Interviewer: How does a small, acidic binder grip a helical surface that mixes positive charges with aromatic rings? The target is a DUF1722 domain-containing protein from Staphylococcus.

Its sequence is: MKETTRIQLTWRYQKYNVMMRNYKDYQTVQTLIKQGASFKTIEATIQEILTKPIEHSAFINTFQHLWGYFKKVATPSEKERYTTLLKQLDIQTVTYDTCIQFIQHLTLKYEQPYLLQSAIMKL

The starting minibinder, 63 residues long, is: PDYKAMTEAELKAELAINDDKLEKVEAYLQKHPRGPGASELYDIEEKLDEAIEEIVEVLLEMQ

Modelled complex:
Amino acid sequence: MKETTRIQLTWRYQKYNVMMRNYKDYQTVQTLIKQGASFKTIEATIQEILTKPIEHSAFINTFQHLWGYFKKVATPSEKERYTTLLKQLDIQTVTYDTCIQFIQHLTLKYEQPYLLQSAIMKL
Amino acid sequence: PDYKAMTEAELKAELAINDDKLEKVEAYLQKHPRGPGASELYDIEEKLDEAIEEIVEVLLEMQ
Repeated sequence: MKETTRIQLTWRYQKYNVMMRNYKDYQTVQTLIKQGASFKTIEATIQEILTKPIEHSAFINTFQHLWGYFKKVATPSEKERYTTLLKQLDIQTVTYDTCIQFIQHLTLKYEQPYLLQSAIMKL
Repeated sequence: PDYKAMTEAELKAELAINDDKLEKVEAYLQKHPRGPGASELYDIEEKLDEAIEEIVEVLLEMQ
């Protein structure tokens, strides 16, 4: 497997797991890839970021990004569920796991190809 | 666009255009994640991400 292909597959797999940690760290990995950093450097950077706790604001941002894959295909009840979960995140009355499980369910239901291969399916 | 048909100079120009757009979209969404047009901007961000990933892959293969 070419190093460039390994980098892109790894990044697509870990992108949202990194994004929910911290958005600045997500931008750091993007910059490293654009600058032609080695796979070793990119993998080490990702693994360091993944040791960090989830930031609440970064999680909400990530949840809105993930919803984007479904907003045009979702049923009215699924759109209502999303709106409710987003409000509950704002006042911290729902777990991150519940929100991720909702995205996992939508990914399987709609067979979203990009997200089917994401680390979020393993959470 | 067919990025594999572009020269290195053309690809670098495309990368810069897409990266500038992405930076602006990300800056808006960070401040206004539910602001006017945010839903459409998340779609645009995804497409820009995919374009940048493809351009970078082609550029790295030219080395």

Designer: It has to balance charge pairing against packing, mostly along its second helix. All structures and binding effects here are computed rather than measured, and may be mistaken.

Interviewer: The first trial is K21I. What does that lysine do?

Designer: Binder Lys21, in the first helix, has no lasting contact with the target. The replacement is predicted to be neutral. Isoleucine makes no steady contact either, and the start remains our working design.

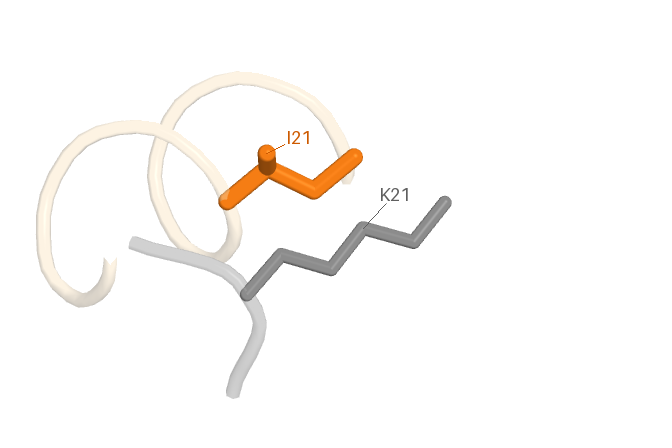
K21I, with no target residue near enough to draw; close-ups show old side chains in gray, new ones in orange and target residues in blue. Here and below, any dashes link polar atoms that lie close in one sampled model; some don't hold up in repeat predictions, and the text doesn't count them.

Interviewer: What about D43Y, in the second helix?

Designer: Binder Asp43 forms a salt bridge with target Lys71. Predicted affinity increases greatly, and the replacement is kept. Tyrosine lies against target Gly68 and Tyr69, while binder Glu40 takes over the pairing with Lys71. Glycine has no side chain, so it probably leaves a surface that a ring can cover.

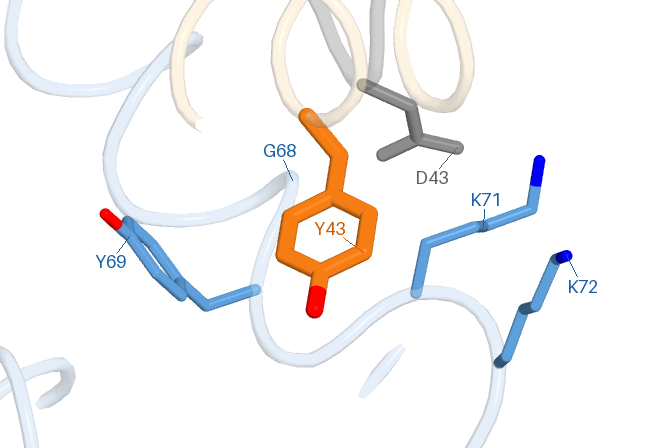
D43Y beside target Gly68, Tyr69, Lys71 and Lys72.

Interviewer: And L60A, near that helix's end?

Designer: Binder Leu60 rests against target Gly36. Predicted affinity hardly moves, so leucine stays. Alanine meets target Thr4 instead, suggesting that bulk is dispensable here.

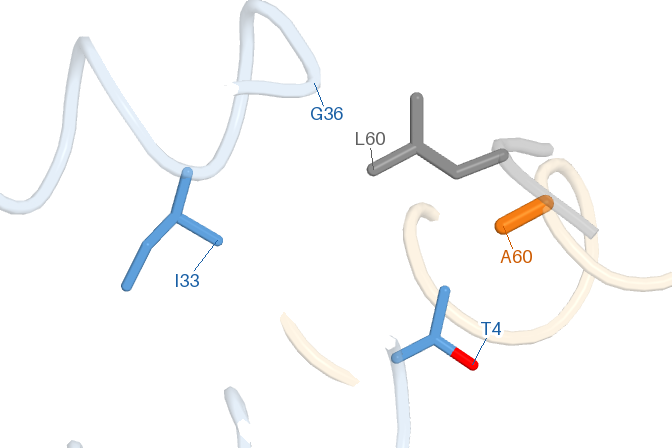
L60A with target Thr4, Ile33 and Gly36.

Interviewer: How does the neighbouring E61T fare?

Designer: Binder Glu61 pairs with target Lys2, and both touches and hydrogen-bonds to Thr4. The replacement is predicted to be deleterious and is dropped. Threonine only grazes Thr4, and presumably lacks the reach and charge to hold the lysine.

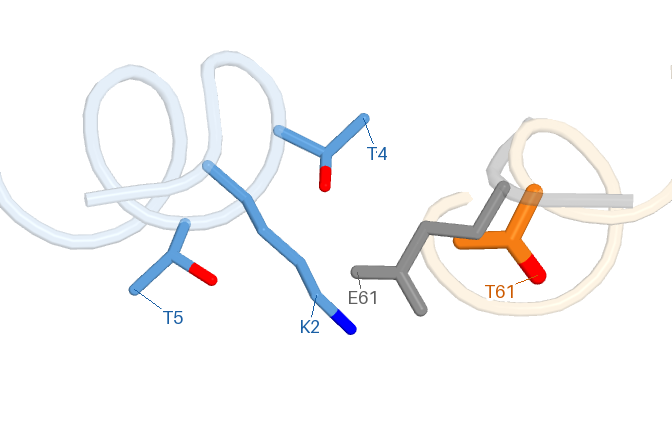
E61T with target Lys2, Thr4 and Thr5.

Interviewer: What happens with Y42H+E46Y?

Designer: Binder Tyr42 lies against target Gln64 and His65, hydrogen-bonding to the former. Binder Glu46 contacts target Tyr16, His65 and Tyr69, with a hydrogen bond to Tyr16. Predicted affinity decreases sharply, and neither replacement is kept. Histidine still bonds to Gln64 but trades His65 for target Asn61. The new tyrosine covers target Gly68 and Tyr69, while binder Tyr43 loses Tyr69. The two binder tyrosines may compete for one patch, but this trial cannot separate the replacements.

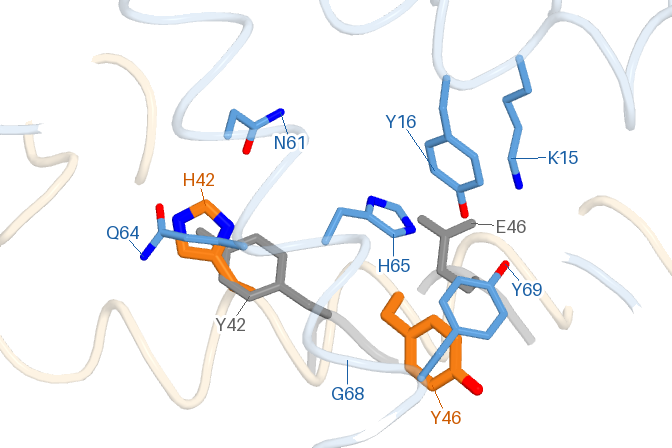
Y42H+E46Y among target Lys15, Tyr16, Asn61, Gln64, His65, Gly68 and Tyr69.

Interviewer: And E45A, in the same stretch?

Designer: Binder Glu45 hydrogen-bonds to target Tyr23 and His65 and leans on the histidine. The variant is superior by the score and becomes the working design. Alanine scarcely reaches His65, which now bonds to binder Glu26, and binder Asp49 gains a salt bridge to target Lys15. Perhaps the original bonds do not repay the cost of stripping water from the glutamate.

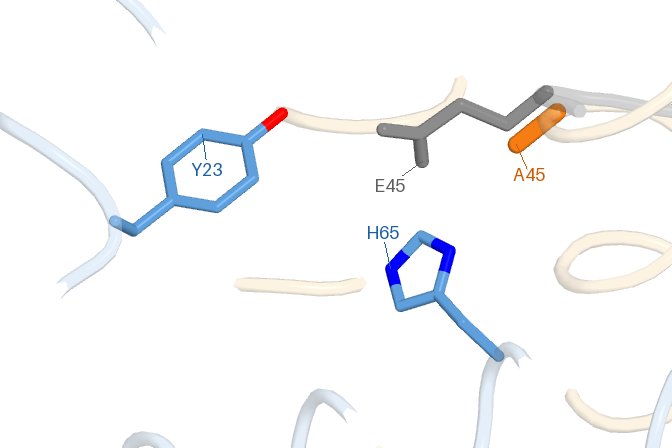
E45A beside target Tyr23 and His65.

Interviewer: What does E50V+I52Q do, further along the helix?

Designer: Binder Glu50 hydrogen-bonds to target Tyr69 and touches Tyr114, while binder Ile52 just brushes target Lys34. The pair is predicted to be strongly deleterious and is discarded. The variant cannot be placed reliably on the target, so there are no new contacts to explain the loss or assign it to either replacement.

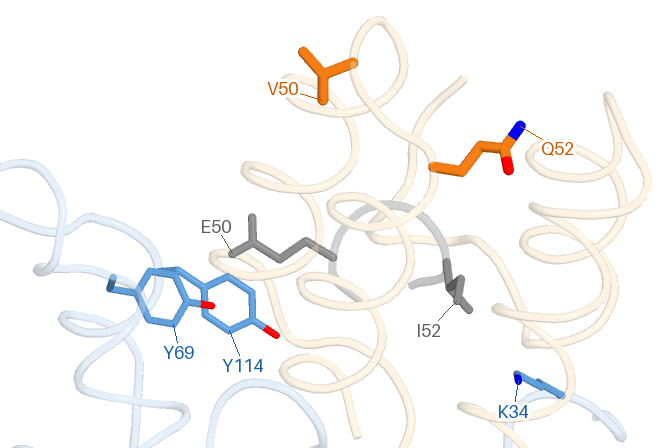
E50V+I52Q laid onto the earlier design's pose, with target Lys34, Tyr69 and Tyr114.

Interviewer: What about Y42Q on its own?

Designer: Binder Tyr42 still bonds to target Gln64 and lies across it and His65. Predicted affinity decreases steeply, so tyrosine stays. Glutamine touches only Gln64, without the hydrogen bond, and binder Tyr43 moves from target Gly68 and Tyr69 to Lys71 and Lys72. The ring at 42 seems both to cover His65 and to help seat its neighbour.

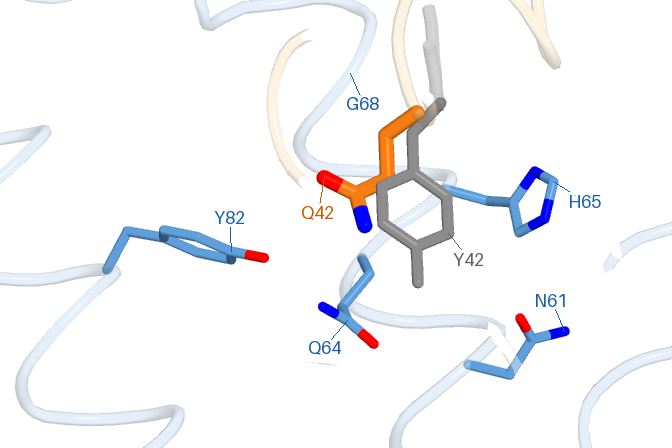
Y42Q with target Asn61, Gln64, His65, Gly68 and Tyr82.

Interviewer: And E57N, late in the second helix?

Designer: Binder Glu57 touches target Thr4 and Gln8 and hydrogen-bonds to Thr5. This is predicted to be neutral and is not adopted. Asparagine retains only Gln8, so the threonine contacts appear to add little.

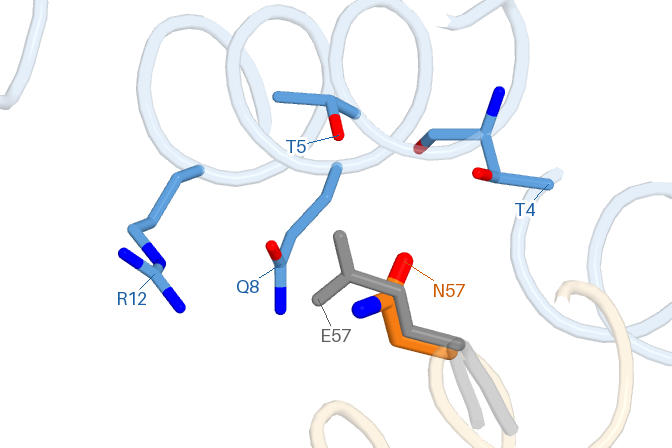
E57N with target Thr4, Thr5, Gln8 and Arg12.

Interviewer: How does E46A compare?

Designer: Binder Glu46 now has a salt bridge to target Lys15, hydrogen bonds to Tyr16 and Tyr69, and packing against both rings and His65. Predicted affinity increases, and alanine is carried forward. It sits against target Gly68 and Tyr69, and the binder shifts position. On its first helix, Glu8 pairs with target Lys2, while Asp20 and Glu23 replace Asp19 as partners of target Lys34. Binder Tyr43 leaves Gly68. A small side chain may permit a fit that glutamate or tyrosine would obstruct.

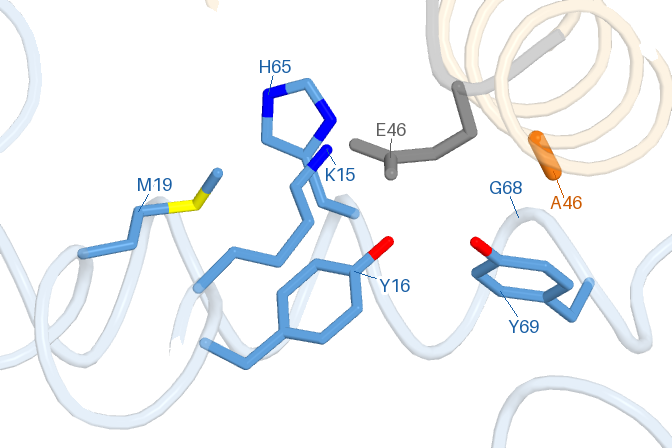
E46A among target Lys15, Tyr16, Met19, His65, Gly68 and Tyr69.

Interviewer: What does Y42Q do in this new setting?

Designer: Binder Tyr42 has the same contacts with target Gln64 and His65. The variant is far inferior by the score and is set aside. Glutamine touches Gln64 and bonds to the His65 backbone, but the binder shifts and loses its newly formed first-helix salt bridges. A hydrogen bond apparently cannot substitute for the ring's broad surface.

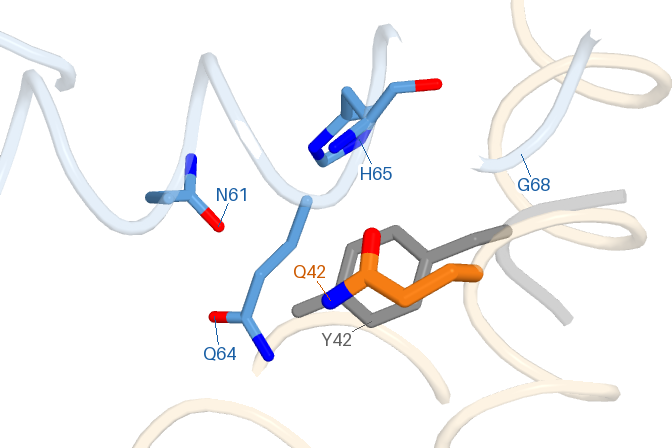
Y42Q with target Asn61, Gln64, His65 and Gly68.

Interviewer: And E54F?

Designer: Binder Glu54, in the second helix, only skims target Tyr114. Predicted affinity is essentially unchanged, and glutamate stays. Phenylalanine finds no stable partner, probably because this position lies at the edge of the interface.

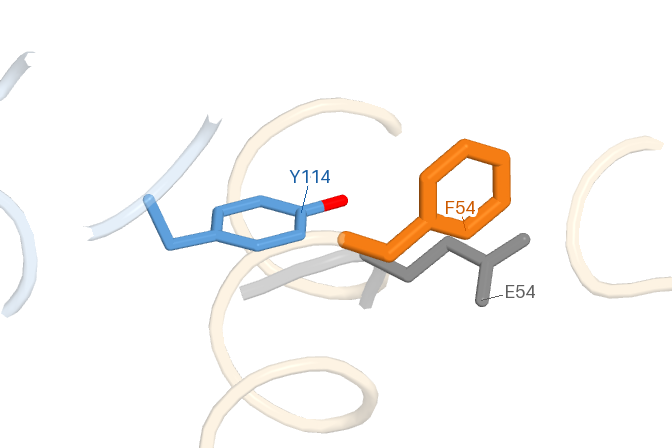
E54F near target Tyr114.

Interviewer: What about Q30V, in the first helix?

Designer: Binder Gln30 rests on target Tyr23. The two designs are about level by the score, so the working design stands. Valine touches the same ring, suggesting that this contact needs no amide.

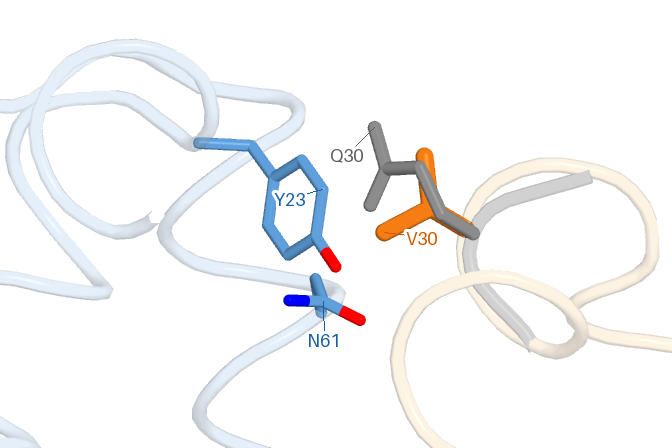
Q30V with target Tyr23 and Asn61.

Interviewer: And E26A, one turn away?

Designer: Binder Glu26 pairs with target Lys15, hydrogen-bonds to target Tyr26 and Gln30, and lies against Tyr26 and His65. Predicted affinity decreases, so glutamate is retained. Alanine contacts only target Tyr23, and the binder shifts, breaking the salt bridges made by its Glu8, Asp20 and Glu23. This glutamate's polar network likely holds the first helix in place.

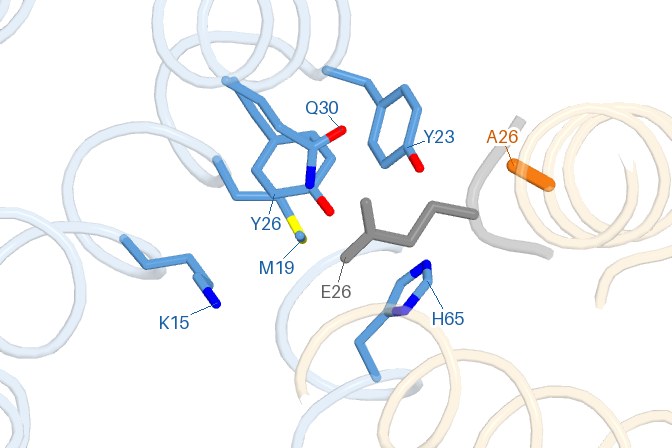
E26A among target Lys15, Met19, Tyr23, Tyr26, Gln30 and His65.

Interviewer: What comes of E53N+L60A?

Designer: Binder Glu53 pairs with target Arg12 and presses against it and Tyr114. Binder Leu60 now touches target Met1 and Thr5. The combination is predicted to be beneficial, and both replacements are kept. Asparagine retains Tyr114, while alanine lightly brushes target Met1, Thr5 and Leu9. Arg12 now engages binder Asp49 and Ile52, which may suit it better. L60A alone looks neutral in an earlier design, but its surroundings differ here, so neither replacement can take the credit.

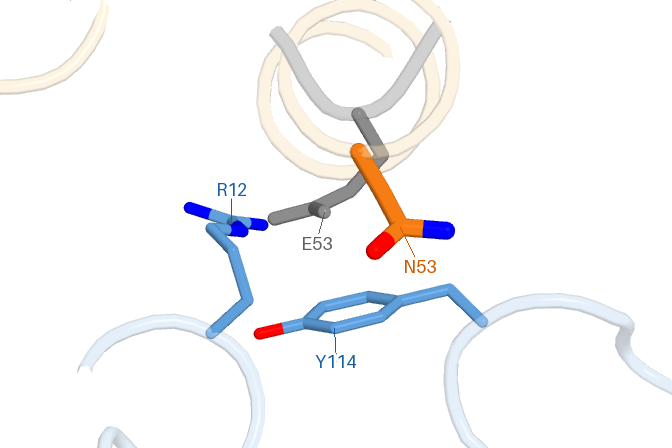
E53N beside target Arg12 and Tyr114.

Interviewer: How about Q30N+Q63E?

Designer: Binder Gln30 touches target Tyr23. Gln63, at the binder's tail, contacts target Lys2 and Thr5, bonding to the lysine's backbone and to the threonine. The pair is predicted to be neutral and is not taken up. Asparagine keeps Tyr23, and glutamate keeps those hydrogen bonds while lying against target Met1 and Lys2. Elsewhere, binder Asp20 gains a salt bridge and Asp49 loses one, so the changes may cancel.

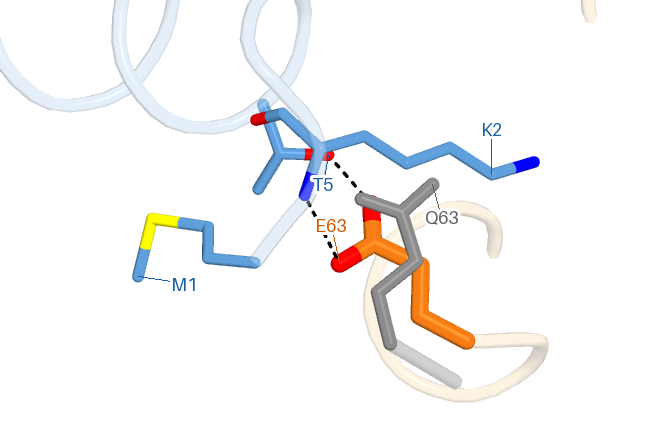
Q63E with target Met1, Lys2 and Thr5.

Interviewer: And I52M?

Designer: Binder Ile52 lies against target Arg12. Predicted affinity stays about the same, and isoleucine remains. Methionine makes only glancing contact with the arginine, suggesting that close packing there is not critical.

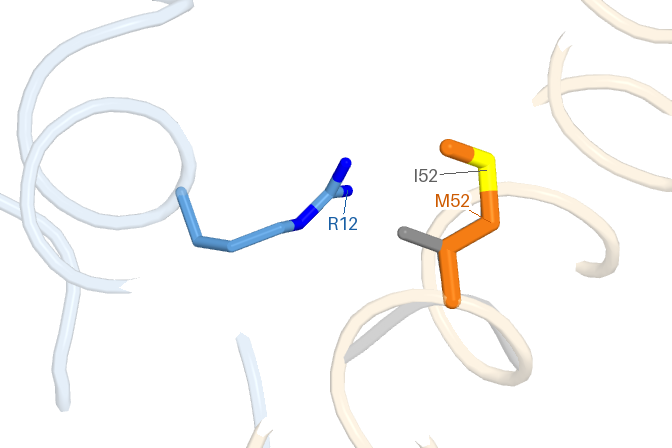
I52M beside target Arg12.

Interviewer: Which design comes out best overall?

Designer: The one carrying D43Y+E45A+E46A+E53N+L60A. It is far superior to the start by the score, and its interface is predicted with confidence.

Its sequence is: PDYKAMTEAELKAELAINDDKLEKVEAYLQKHPRGPGASELYYIAAKLDEAINEIVEVLAEMQ

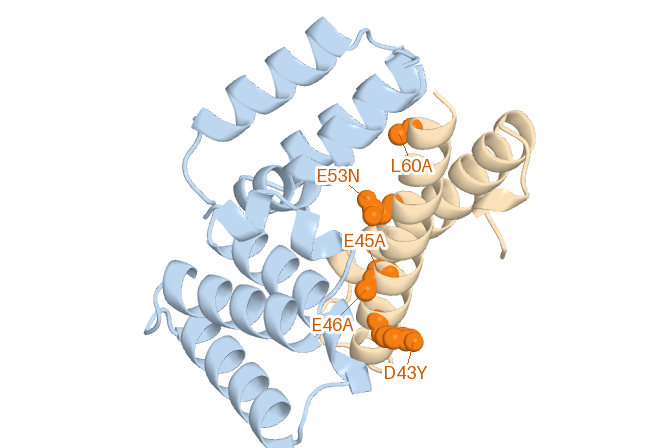
The whole final complex, with the target in pale blue, the binder in pale orange and side chains that differ from the start as orange spheres.

Interviewer: So what does this target want from a binder?

Designer: The predictions favor tyrosines at binder positions 42 and 43. The first covers target Gln64 and His65. The second gives a large predicted gain beside target Gly68 and Tyr69, although it ends up against Lys72. Next to them, alanine is favored at 45 and 46, even though glutamates there make plausible hydrogen bonds.

Acids are favored at particular sites: binder Glu26, facing target Lys15, Tyr26 and Gln30, and binder Glu61, at least in the earlier arrangement. Binder Asp49 bridges target Arg12 and Lys15 in the final model, but no trial tests it. Asn53 and Ala60 are favored as a pair, while binder positions 21, 30, 54 and 57 tolerate the replacements tried.

The predictions argue against giving up Tyr42, trimming Glu26 to alanine, or introducing Y42H+E46Y or E50V+I52Q. Overall, they favor an aromatic centre with small neighbours, flanked by acids that reach the target's positive charges.